# Mutating an antibody Fv against a TUDOR domain-containing protein

The target is the hypervirulence associated protein TUDOR domain-containing protein, or possibly one domain of it.

Target sequence: MTDGEKSLKKGDKVTWRSHGEDVHGTVQQKITKRTEAAGRTVAASPDDPQYRVKSDKSGRDAVHKPGALRHD

Starting heavy and light chains, each numbered sequentially: VH: EVKLDETGGGLVQPGRPMKLSCVASGFTFGKKLMNWVRQSPEKGLEWVAQITNPIDDYETYYSDSVKGRFTISRDDSKSSVYLQMNNLRAEDMGIYYCTSDGLNDEYWGQGTLVTVSA VL: DVVMTQTPLSLPVSLGDQASISCRSSQSLLSDLDITFLHWYLQKPGQSPKLLIYKVSNRFSGVPDRFSGSGSGTDFTLKISRVEAEDLGVYFCSQLLELPLTFGGGTKLEIK

A model of the two together, with the target as the first chain:
Amino acid sequence: MTDGEKSLKKGDKVTWRSHGEDVHGTVQQKITKRTEAAGRTVAASPDDPQYRVKSDKSGRDAVHKPGALRHD
Amino acid sequence: EVKLDETGGGLVQPGRPMKLSCVASGFTFGKKLMNWVRQSPEKGLEWVAQITNPIDDYETYYSDSVKGRFTISRDDSKSSVYLQMNNLRAEDMGIYYCTSDGLNDEYWGQGTLVTVSA
Amino acid sequence: DVVMTQTPLSLPVSLGDQASISCRSSQSLLSDLDITFLHWYLQKPGQSPKLLIYKVSNRFSGVPDRFSGSGSGTDFTLKISRVEAEDLGVYFCSQLLELPLTFGGGTKLEIK
């Protein structure tokens, strides 16, 4: 239906939860295949993509499904 | 010592169900991706199903040959993974292995034999 | 689906020989973050497959250094520098980049 509204792109500003706090950051990459990032295996696929994001403050990477990311 | 122990195989008639179990020990179970892989003389090694970890919301995936008939599940409190197989067919025959899949490791159980015969 | 093709199907050797096994994938196994998801396994007679080499060239725990893996993209090689009797069995490659996970057809290493 409104597929473009749920799609994230490199450079998009987002917010997610980490350790009970909101973290603000920037989308770095859409992940559509298995990979390893942020200390774990990321079981992504074209049908179940995930996004590598980078904290604006700490510069650390995280990987999240789109539903865990709020568009700023 | 890492151990994956599959049970539940045996002889079954076509169209009937069977449930396989796999109990893990010797490693941190809850972060692993878990798979079932089967082996037959005709088709060799063939991936059957995968269940992800809590971070990936326990998503499940199936080969096209079993989709709609098989269900993979896990119980992290028992370090166990399961494969419910419904409507078994002759082409499902083989040795079924449980595998754990981590960053720099992968473990296989000894396998459990599934024989499908009238 | 990614097709994995192994050659040779059978590899007779003498003890102490070098052995070389080829695995080719129908598409690149390089992930978005520069990890190549190609593993090698050994299935000894009467046993299940066991991980030998992960991510092209990394020996799994307990694997002797006479085993080495190499390659990139779509072409991969497993080498055994001096074959020992305990190395007998069937070697498989697999790709873990995409589902369905797929395996090569196997290479049977035999002592002639």
């Amino acid at each position: 239906m409104t597929d473009g509204e749920k799609s994230l792109k490199k450079g998009d500003k987002v917010t997610w939860r980490s350790h009970g706090e909101d973290v603000h950051g920037t989308v770095q990459q859409k992940i559509t295949k298995r990979t390893e990032a942020a200390g774990r295996t990321v079981a992504a696929s074209p049908d179940d993509p995930q996004y590598r994001v980078k904290s604006d403050k700490s510069g650390r990477d995280a990987v999240h499904k789109p539903g865990a990311l709020r568009h700023d | 010592e890492v151990k994956l122990d599959e049970t539940g195989g045996g002889l079954v008639q076509p169209g009937r169900p069977m449930k396989l179990s796999c109990v893990a020990s010797g490693f941190t179970f809850g972060k692993k991706l878990m798979n079932w892989v089967r082996q037959s003389p005709e088709k060799g090694l063939e991936w059957v199903a995968q269940i992800t970890n809590p971070i990936d919301d326990y998503e499940t995936y199936y080969s096209d040959s079993v989709k709609g008939r098989f269900t993979i599940s896990r119980d992290d409190s028992k370090s166990s993974v399961y494969l419910q197989m419904n409507n078994l067919r002759a082409e499902d025959m083989g040795i079924y292995y449980c595998t754990s899949d981590g960053l720099n490791d992968e473990y296989w159980g000894q396998g459990t034999l599934v024989t499908v015969s009238a | 689906d990614v097709v994995m093709t192994q050659t040779p199907l059978s590899l007779p050797v003498s003890l102490g020989d070098q052995a070389s096994i080829s695995c080719r994938s129908s598409q690149s196994l390089l992930s978005d973050l520069d990890i190549t998801f190609l593993h090698w396994y050994l299935q000894k007679p009467g046993q299940s497959p066991k991980l030998l080499i992960y991510k092209v060239s990394n020996r799994f725990s307990g694997v002797p250094d006479r085993f080495s893996g190499s390659g990139s993209g779509t072409d991969f090689t497993l080498k055994i520098s001096r074959v020992e009797a305990e190395d007998l069995g069937v070697y498989f490659c697999s790709q873990l980049l995409e589902l369905p996970l797929t395996f090569g057809g196997g290479t049977k290493l035999e002592i002639k």

Every structure and every change in binding described here is a computed prediction, not a measurement.

## The light-chain CDR loops

Round 1 makes light D32→Q in CDR-L1, where the aspartate hydrogen bonds to target Q29 through its backbone alone. For this variant, the predicted strength of binding grows. The glutamine keeps that bond, packs against target I31, and hydrogen bonds to the backbone of target K30, T32 and K33 and to the T32 side chain. A longer side chain whose amide can both donate and accept probably suits the exposed backbone where this strand runs into a loop. The variant becomes the incumbent, the best design so far and the base for the next mutation.

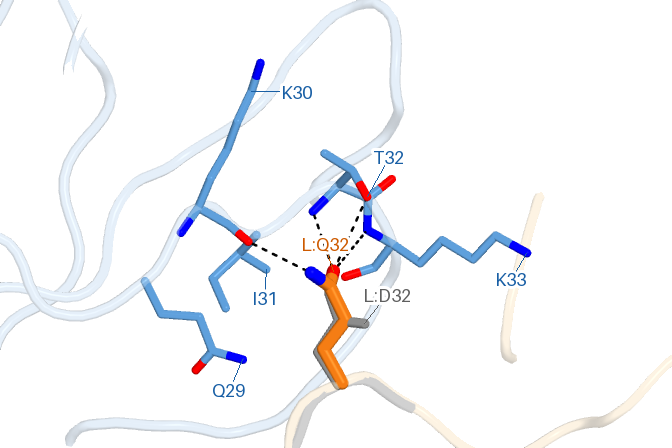
Light D32→Q beside target Q29 to K33, with the old side chain in gray, the new one in orange and target residues in blue. The close-ups each come from a single predicted structure, whose polar contacts are dashed; some don't hold up in repeat predictions, and the text doesn't count them.

Round 2 tries light L101→Y in CDR-L3, replacing a leucine that has no steady contact with the target. Predicted affinity stays about the same. The tyrosine reaches target R34 with a hydrogen bond, but a new polar contact may only repay the cost of displacing water from both partners. The incumbent stands.

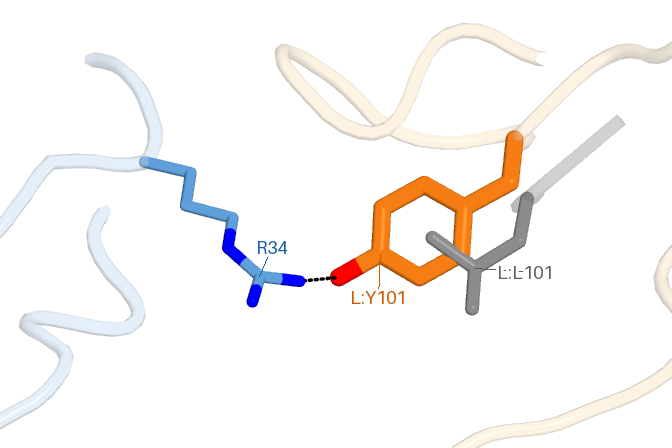
Light L101→Y with target R34.

Round 3 makes light L99→I, at another CDR-L3 position with no lasting hold on the target. Relative to the incumbent, the mutation gives a roughly equivalent binder in the prediction. Isoleucine makes no steady contact either, so exchanging these hydrophobic isomers probably changes little that the target can sense. Leucine stays.

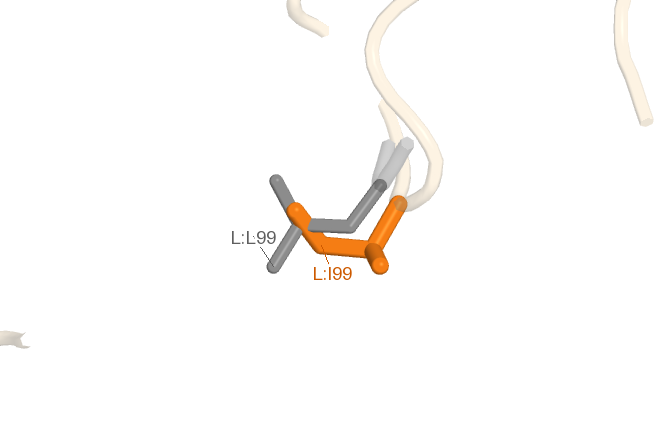
Light L99→I, with no target residue near enough to be drawn.

## CDR-H1

Round 4 tries heavy L33→Y, where the leucine rests against target T41. The variant is predicted to engage the target far less strongly than the incumbent does. No reliable pose emerges, so there are no new contacts to interpret. The site may lack room for an aromatic ring or may disfavor a polar group, but either is conjecture. The mutation is dropped.

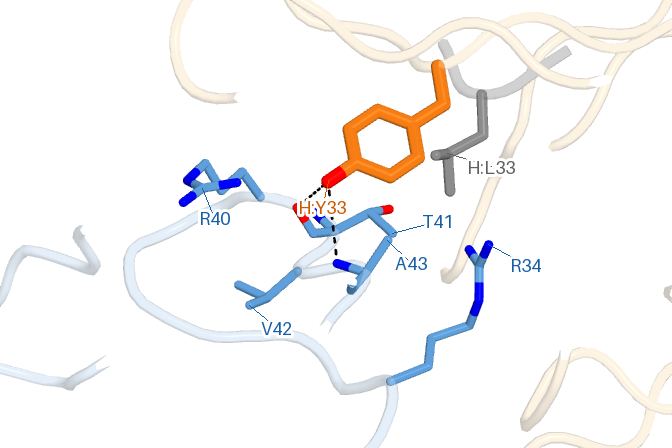
Heavy L33→Y with target R34 and R40 to A43.

## The light chain along target K33 to E36

Round 5 makes light F37→A in CDR-L1, removing a ring that lies against target R34, T35 and E36. For this binder, the mutation is predicted to be about binding-neutral. Alanine has no steady contact, and other residues adjust: light S31 leaves target T35 for the backbone of R34, heavy L103 moves its packing from target R40 to T35, and heavy D56 packs on target K65. These shifts may offset the missing ring, a reminder that a well-packed residue can be dispensable. The incumbent keeps its phenylalanine.

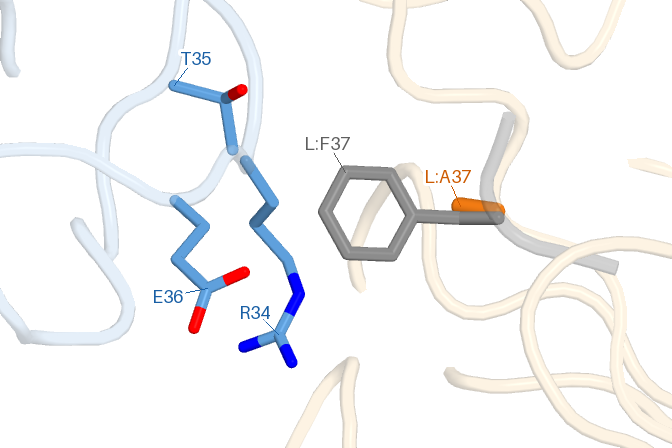
Light F37→A with target R34, T35 and E36.

Round 6 tries light L97→V in CDR-L3. The leucine packs on target K33 and forms a backbone-to-backbone hydrogen bond with target R34. Benchmarked against the incumbent, the variant ranks higher for predicted binding. Valine only grazes those residues, so its own contacts do not explain the gain. In CDR-L1, light S31 now bonds to the backbone of target R34 and the light Q32 backbone to target T35, while light S31 and L33 give up their earlier contacts with T35. A smaller nonpolar side chain may let the neighboring loop settle more favorably. V97 joins Q32 in the incumbent.

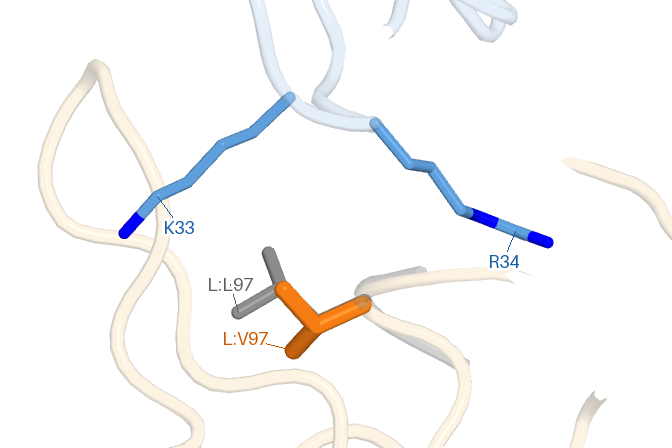
Light L97→V with target K33 and R34.

Round 7 makes light S31→N, at the CDR-L1 serine now hydrogen bonded to the backbone of target R34. The computed strength of binding persists, more or less unchanged. Asparagine keeps that bond and adds another to target T35, and light V97 gains a backbone bond with R34, but light Q32 loses its bond to T35. This looks like a redistribution of hydrogen bonds with little net profit. Serine is retained.

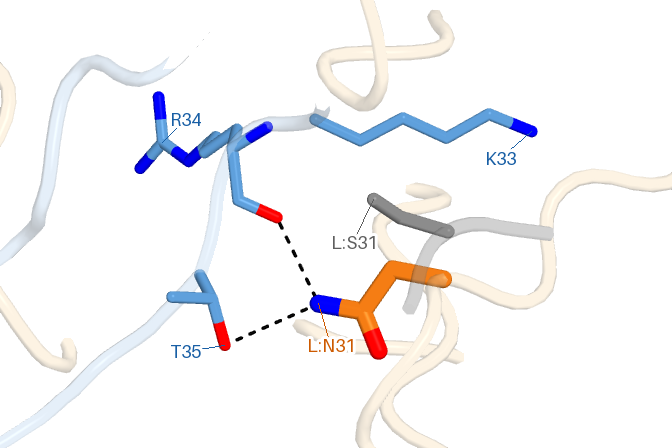
Light S31→N with target K33, R34 and T35.

## CDR-H2 at target K65

Round 8 tries heavy D57→E, lengthening an acid that forms a salt bridge with target K65. Predicted affinity for the variant holds about level. The glutamate packs against the lysine without the salt bridge, and heavy D56 loses its backbone bond to K65. Charge pairing at position 57 therefore seems negotiable, perhaps because heavy E59 also pairs with this lysine. The incumbent is unchanged.

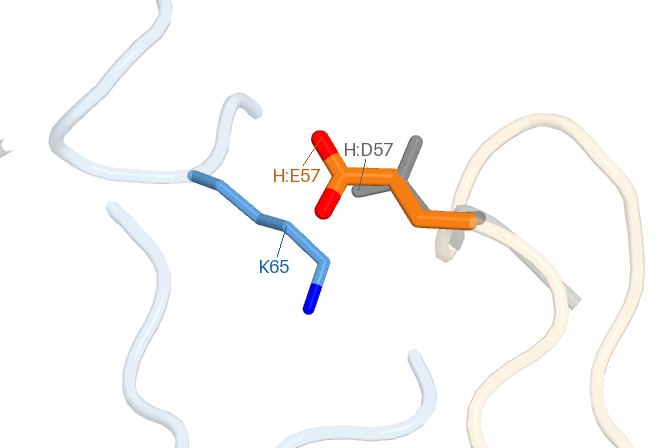
Heavy D57→E with target K65.

## The light chain at target E36 and R34

Round 9 makes light I35→R in CDR-L1, where the isoleucine packs on target E36. Relative to the incumbent, the modelled variant is about an equal binder of the target. Arginine forms a salt bridge with E36, light K55 gains packing on the same glutamate, and light V97 picks up a backbone bond with target R34. Since light K55 already offers E36 a positive partner, another may add little. Isoleucine stays.

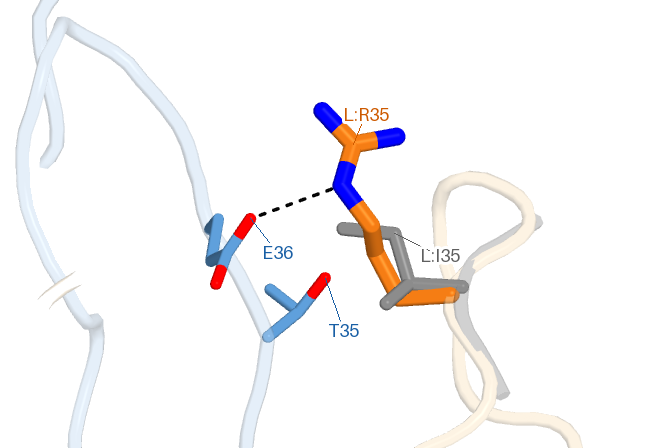
Light I35→R with target T35 and E36.

Round 10 tries light L96→F, at a CDR-L3 leucine that packs against target R34. The variant is expected to engage the target much less strongly than the incumbent does. Despite its size, the phenylalanine scarcely reaches R34. Light L33 gains packing on target A37, while heavy L33 comes off target A43. Changes in both chains suggest that the rigid ring fits poorly and shifts how the target sits. The mutation is discarded.

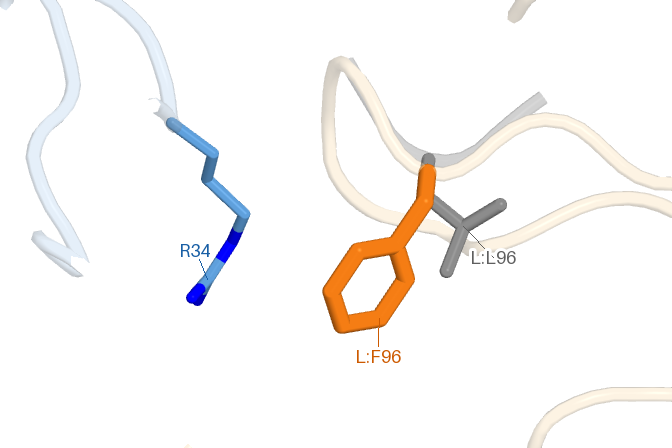
Light L96→F with target R34.

## CDR-H2 near target A43

Round 11 makes heavy T52→I, replacing a threonine that only brushes target A43. For this binder, the mutation is predicted to hinder binding severely. Isoleucine is just as marginal a contact, but heavy L33 loses A43, heavy D57 loses its salt bridge to target K65, and heavy D56 trades its backbone bond to K65 for packing. The threonine's small size or its hydroxyl may help shape the loop that presents these acids. It remains in the incumbent.

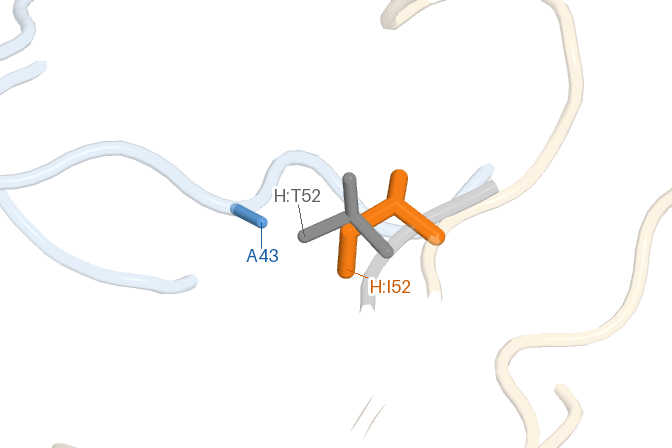
Heavy T52→I with target A43.

## CDR-L1 and CDR-L3

Round 12 tries light L33→N in CDR-L1, where the leucine sits in loose touch with target Q29, T35, E36, A37 and R52. Benchmarked against the incumbent, the variant ranks about equally for predicted binding. Asparagine hydrogen bonds to target Q29 and the backbone of E36. It resembles leucine in outline, and its polar bonds may simply substitute for weak nonpolar contact. It is not carried forward.

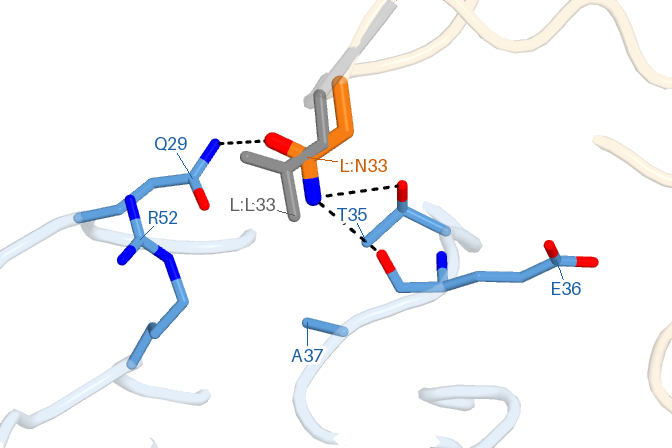
Light L33→N with target Q29, T35, E36, A37 and R52.

Round 13 makes light V97→D, at the valine lying lightly against target K33 and R34. The predicted strength of binding shrinks sharply. Aspartate does form a salt bridge with K33, but the bonds from light S31 to the target R34 backbone and from light Q32 to target T35 disappear. These are the bonds that arrived with valine, which supports the inference that position 97 acts through CDR-L1. Partly burying a charge may also be costly. Valine stays.

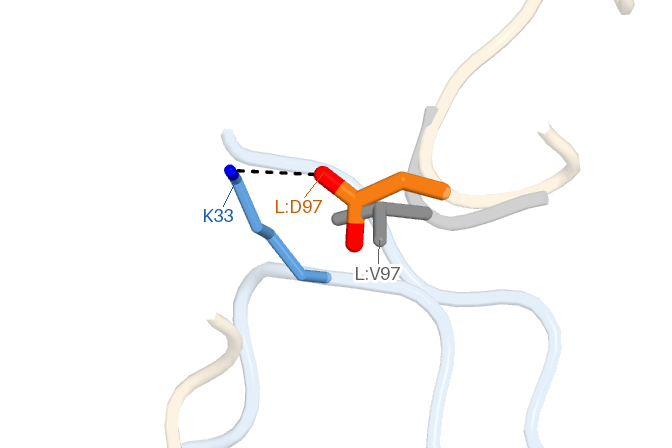
Light V97→D with target K33.

## CDR-H2 between target D48 and K65

Round 14 tries heavy E59→D. The glutamate forms a salt bridge with target K65 but also lies close to the like charge of target D48. Predicted affinity for the variant goes up. Aspartate keeps the salt bridge and no longer crowds D48, so shortening the side chain probably relieves repulsion while preserving attraction. D59 is carried forward with light Q32 and V97.

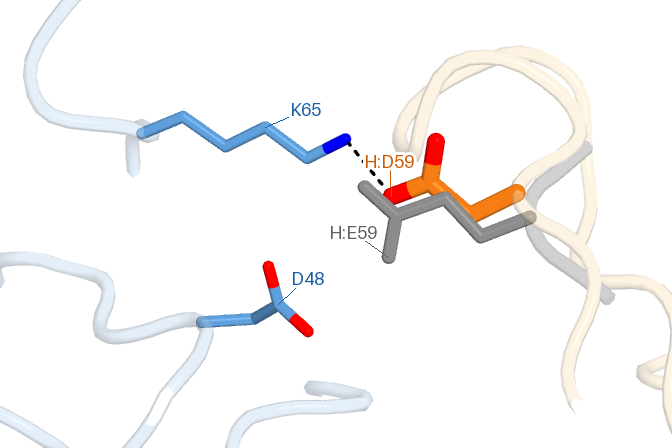
Heavy E59→D with target D48 and K65.

## Position 33 in each chain

Round 15 makes light L33→V, again replacing the leucine that skims target Q29, T35, E36, A37 and R52. Relative to the incumbent, this makes a poorer binder in the prediction. Valine packs on target T35, and new backbone bonds link heavy G102 to target T41 and light Q32 to target Q29. However, heavy L33 and D56 both lose target A43, and light S31 loses the R34 backbone. Since asparagine is tolerated here, shape may matter more than hydrophobicity: valine branches closer to the backbone and could nudge the pose. Leucine is kept.

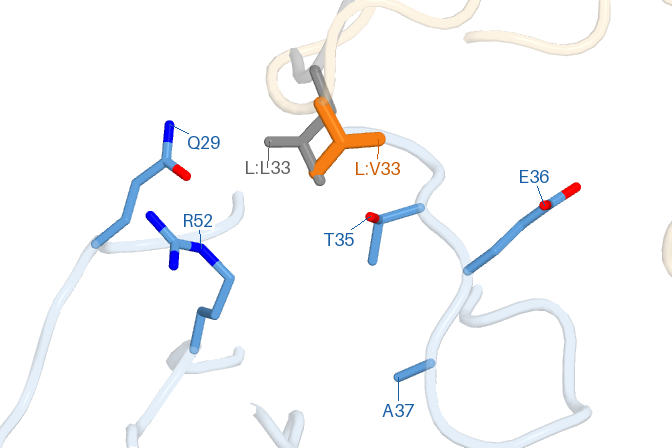
Light L33→V with target Q29, T35, E36, A37 and R52.

Round 16 tries heavy L33→D in CDR-H1, where the incumbent's leucine packs on target A43. The variant is modelled to engage the target far more weakly than the incumbent does. Aspartate forms a salt bridge with target R34, and the backbones of light L30 and L96 bond to target K33 and R34, respectively. Meanwhile light F37 and L96 stop packing on R34, and heavy Y61 loses its bond to target D48. The acid may draw the arginine out of its packed position. Together with the tyrosine result, this suggests a need for a nonpolar side chain of moderate size, and leucine remains.

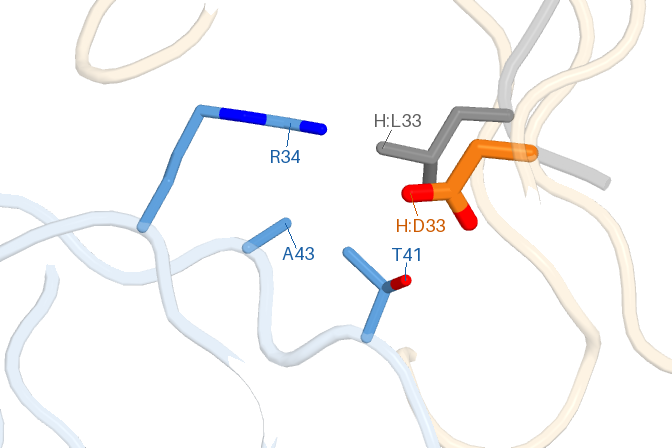
Heavy L33→D with target R34, T41 and A43.

## Packing on the target's arginines

Round 17 makes heavy I55→P in CDR-H2, where the isoleucine lies against target R40. For this binder, the mutation is predicted to help binding. Proline also packs on R40, and heavy L33 loses its packing on target A43, so the contacts do not account for the improvement. Proline restricts the backbone and may hold the loop in a shape that suits the adjacent acids. P55 enters the incumbent.

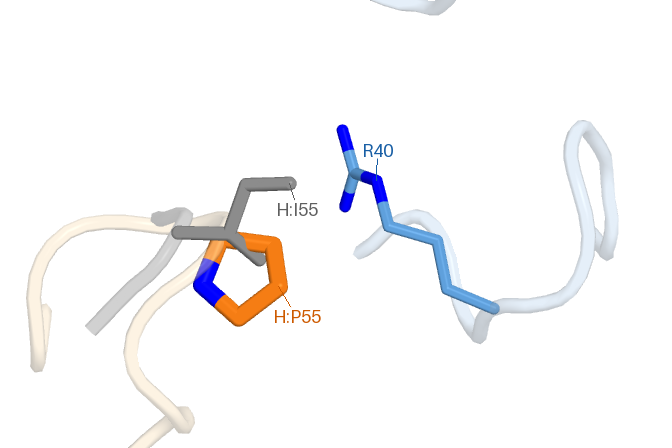
Heavy I55→P with target R40.

Round 18 tries light F37→W, enlarging the ring that covers target R34, T35 and E36. Benchmarked against the incumbent, the variant ranks far lower for predicted binding. Tryptophan packs on the same residues and adds a hydrogen bond to the R34 backbone, and light L33 gains packing on target A37. Nothing in these contacts explains the drop. Because alanine was tolerated earlier, the site plausibly forgives lost volume more readily than extra bulk. The mutation is dropped.

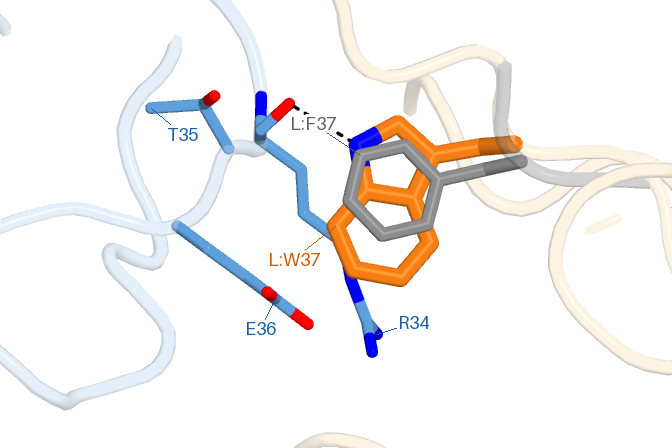
Light F37→W with target R34, T35 and E36.

## What the target wants from a binder

The best design overall carries light D32→Q and L97→V with heavy I55→P and E59→D. Its predicted binding is far better than that of the starting design, and its interface is modelled with confidence.

Final sequences: VH: EVKLDETGGGLVQPGRPMKLSCVASGFTFGKKLMNWVRQSPEKGLEWVAQITNPPDDYDTYYSDSVKGRFTISRDDSKSSVYLQMNNLRAEDMGIYYCTSDGLNDEYWGQGTLVTVSA VL: DVVMTQTPLSLPVSLGDQASISCRSSQSLLSQLDITFLHWYLQKPGQSPKLLIYKVSNRFSGVPDRFSGSGSGTDFTLKISRVEAEDLGVYFCSQLVELPLTFGGGTKLEIK

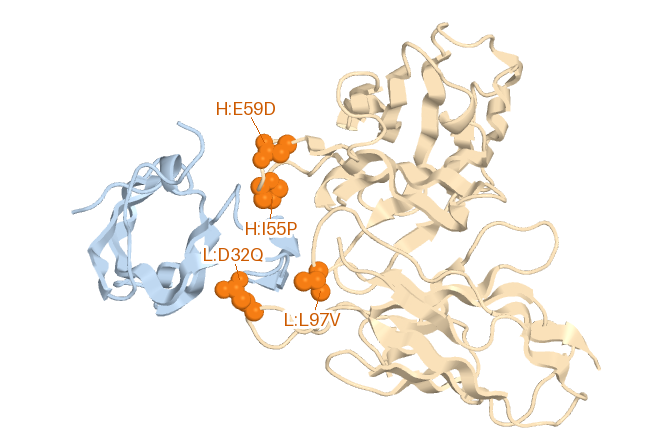
The whole final complex, with the target in pale blue, the binder in pale orange and the side chains that differ from the start as orange spheres.

Along target K30 to E36, the predictions favor hydrogen bonds to the backbone, supported by modest nonpolar packing. Light position 32 does better with the longer, neutral glutamine, light 31 accepts serine or asparagine, and light 97 prefers a small hydrophobe. Target R34 is held by light L96 and F37 and paired with heavy D101. Target E36 pairs with light K55 and packs against light I35 and heavy L103. Of these, heavy D101, heavy L103 and light K55 are untested by mutation.

On the heavy side, the predictions favor short acids on a well-shaped CDR-H2. Heavy D56, also untested, pairs with target R40 and bonds to A43, Q50 and K65. Heavy D57 and D59 pair with K65, and position 59 should be short enough to stay clear of target D48. Proline is preferred at heavy 55, threonine at heavy 52, and leucine at heavy 33 against target T41.

The predictions argue against larger aromatics at heavy 33, light 37 and light 96, against aspartate at heavy 33 and light 97, and against isoleucine at heavy 52 or valine at light 33. An added salt bridge or hydrogen bond is not enough by itself: the favored side chains appear to be those that fit the space and leave their neighbors well placed.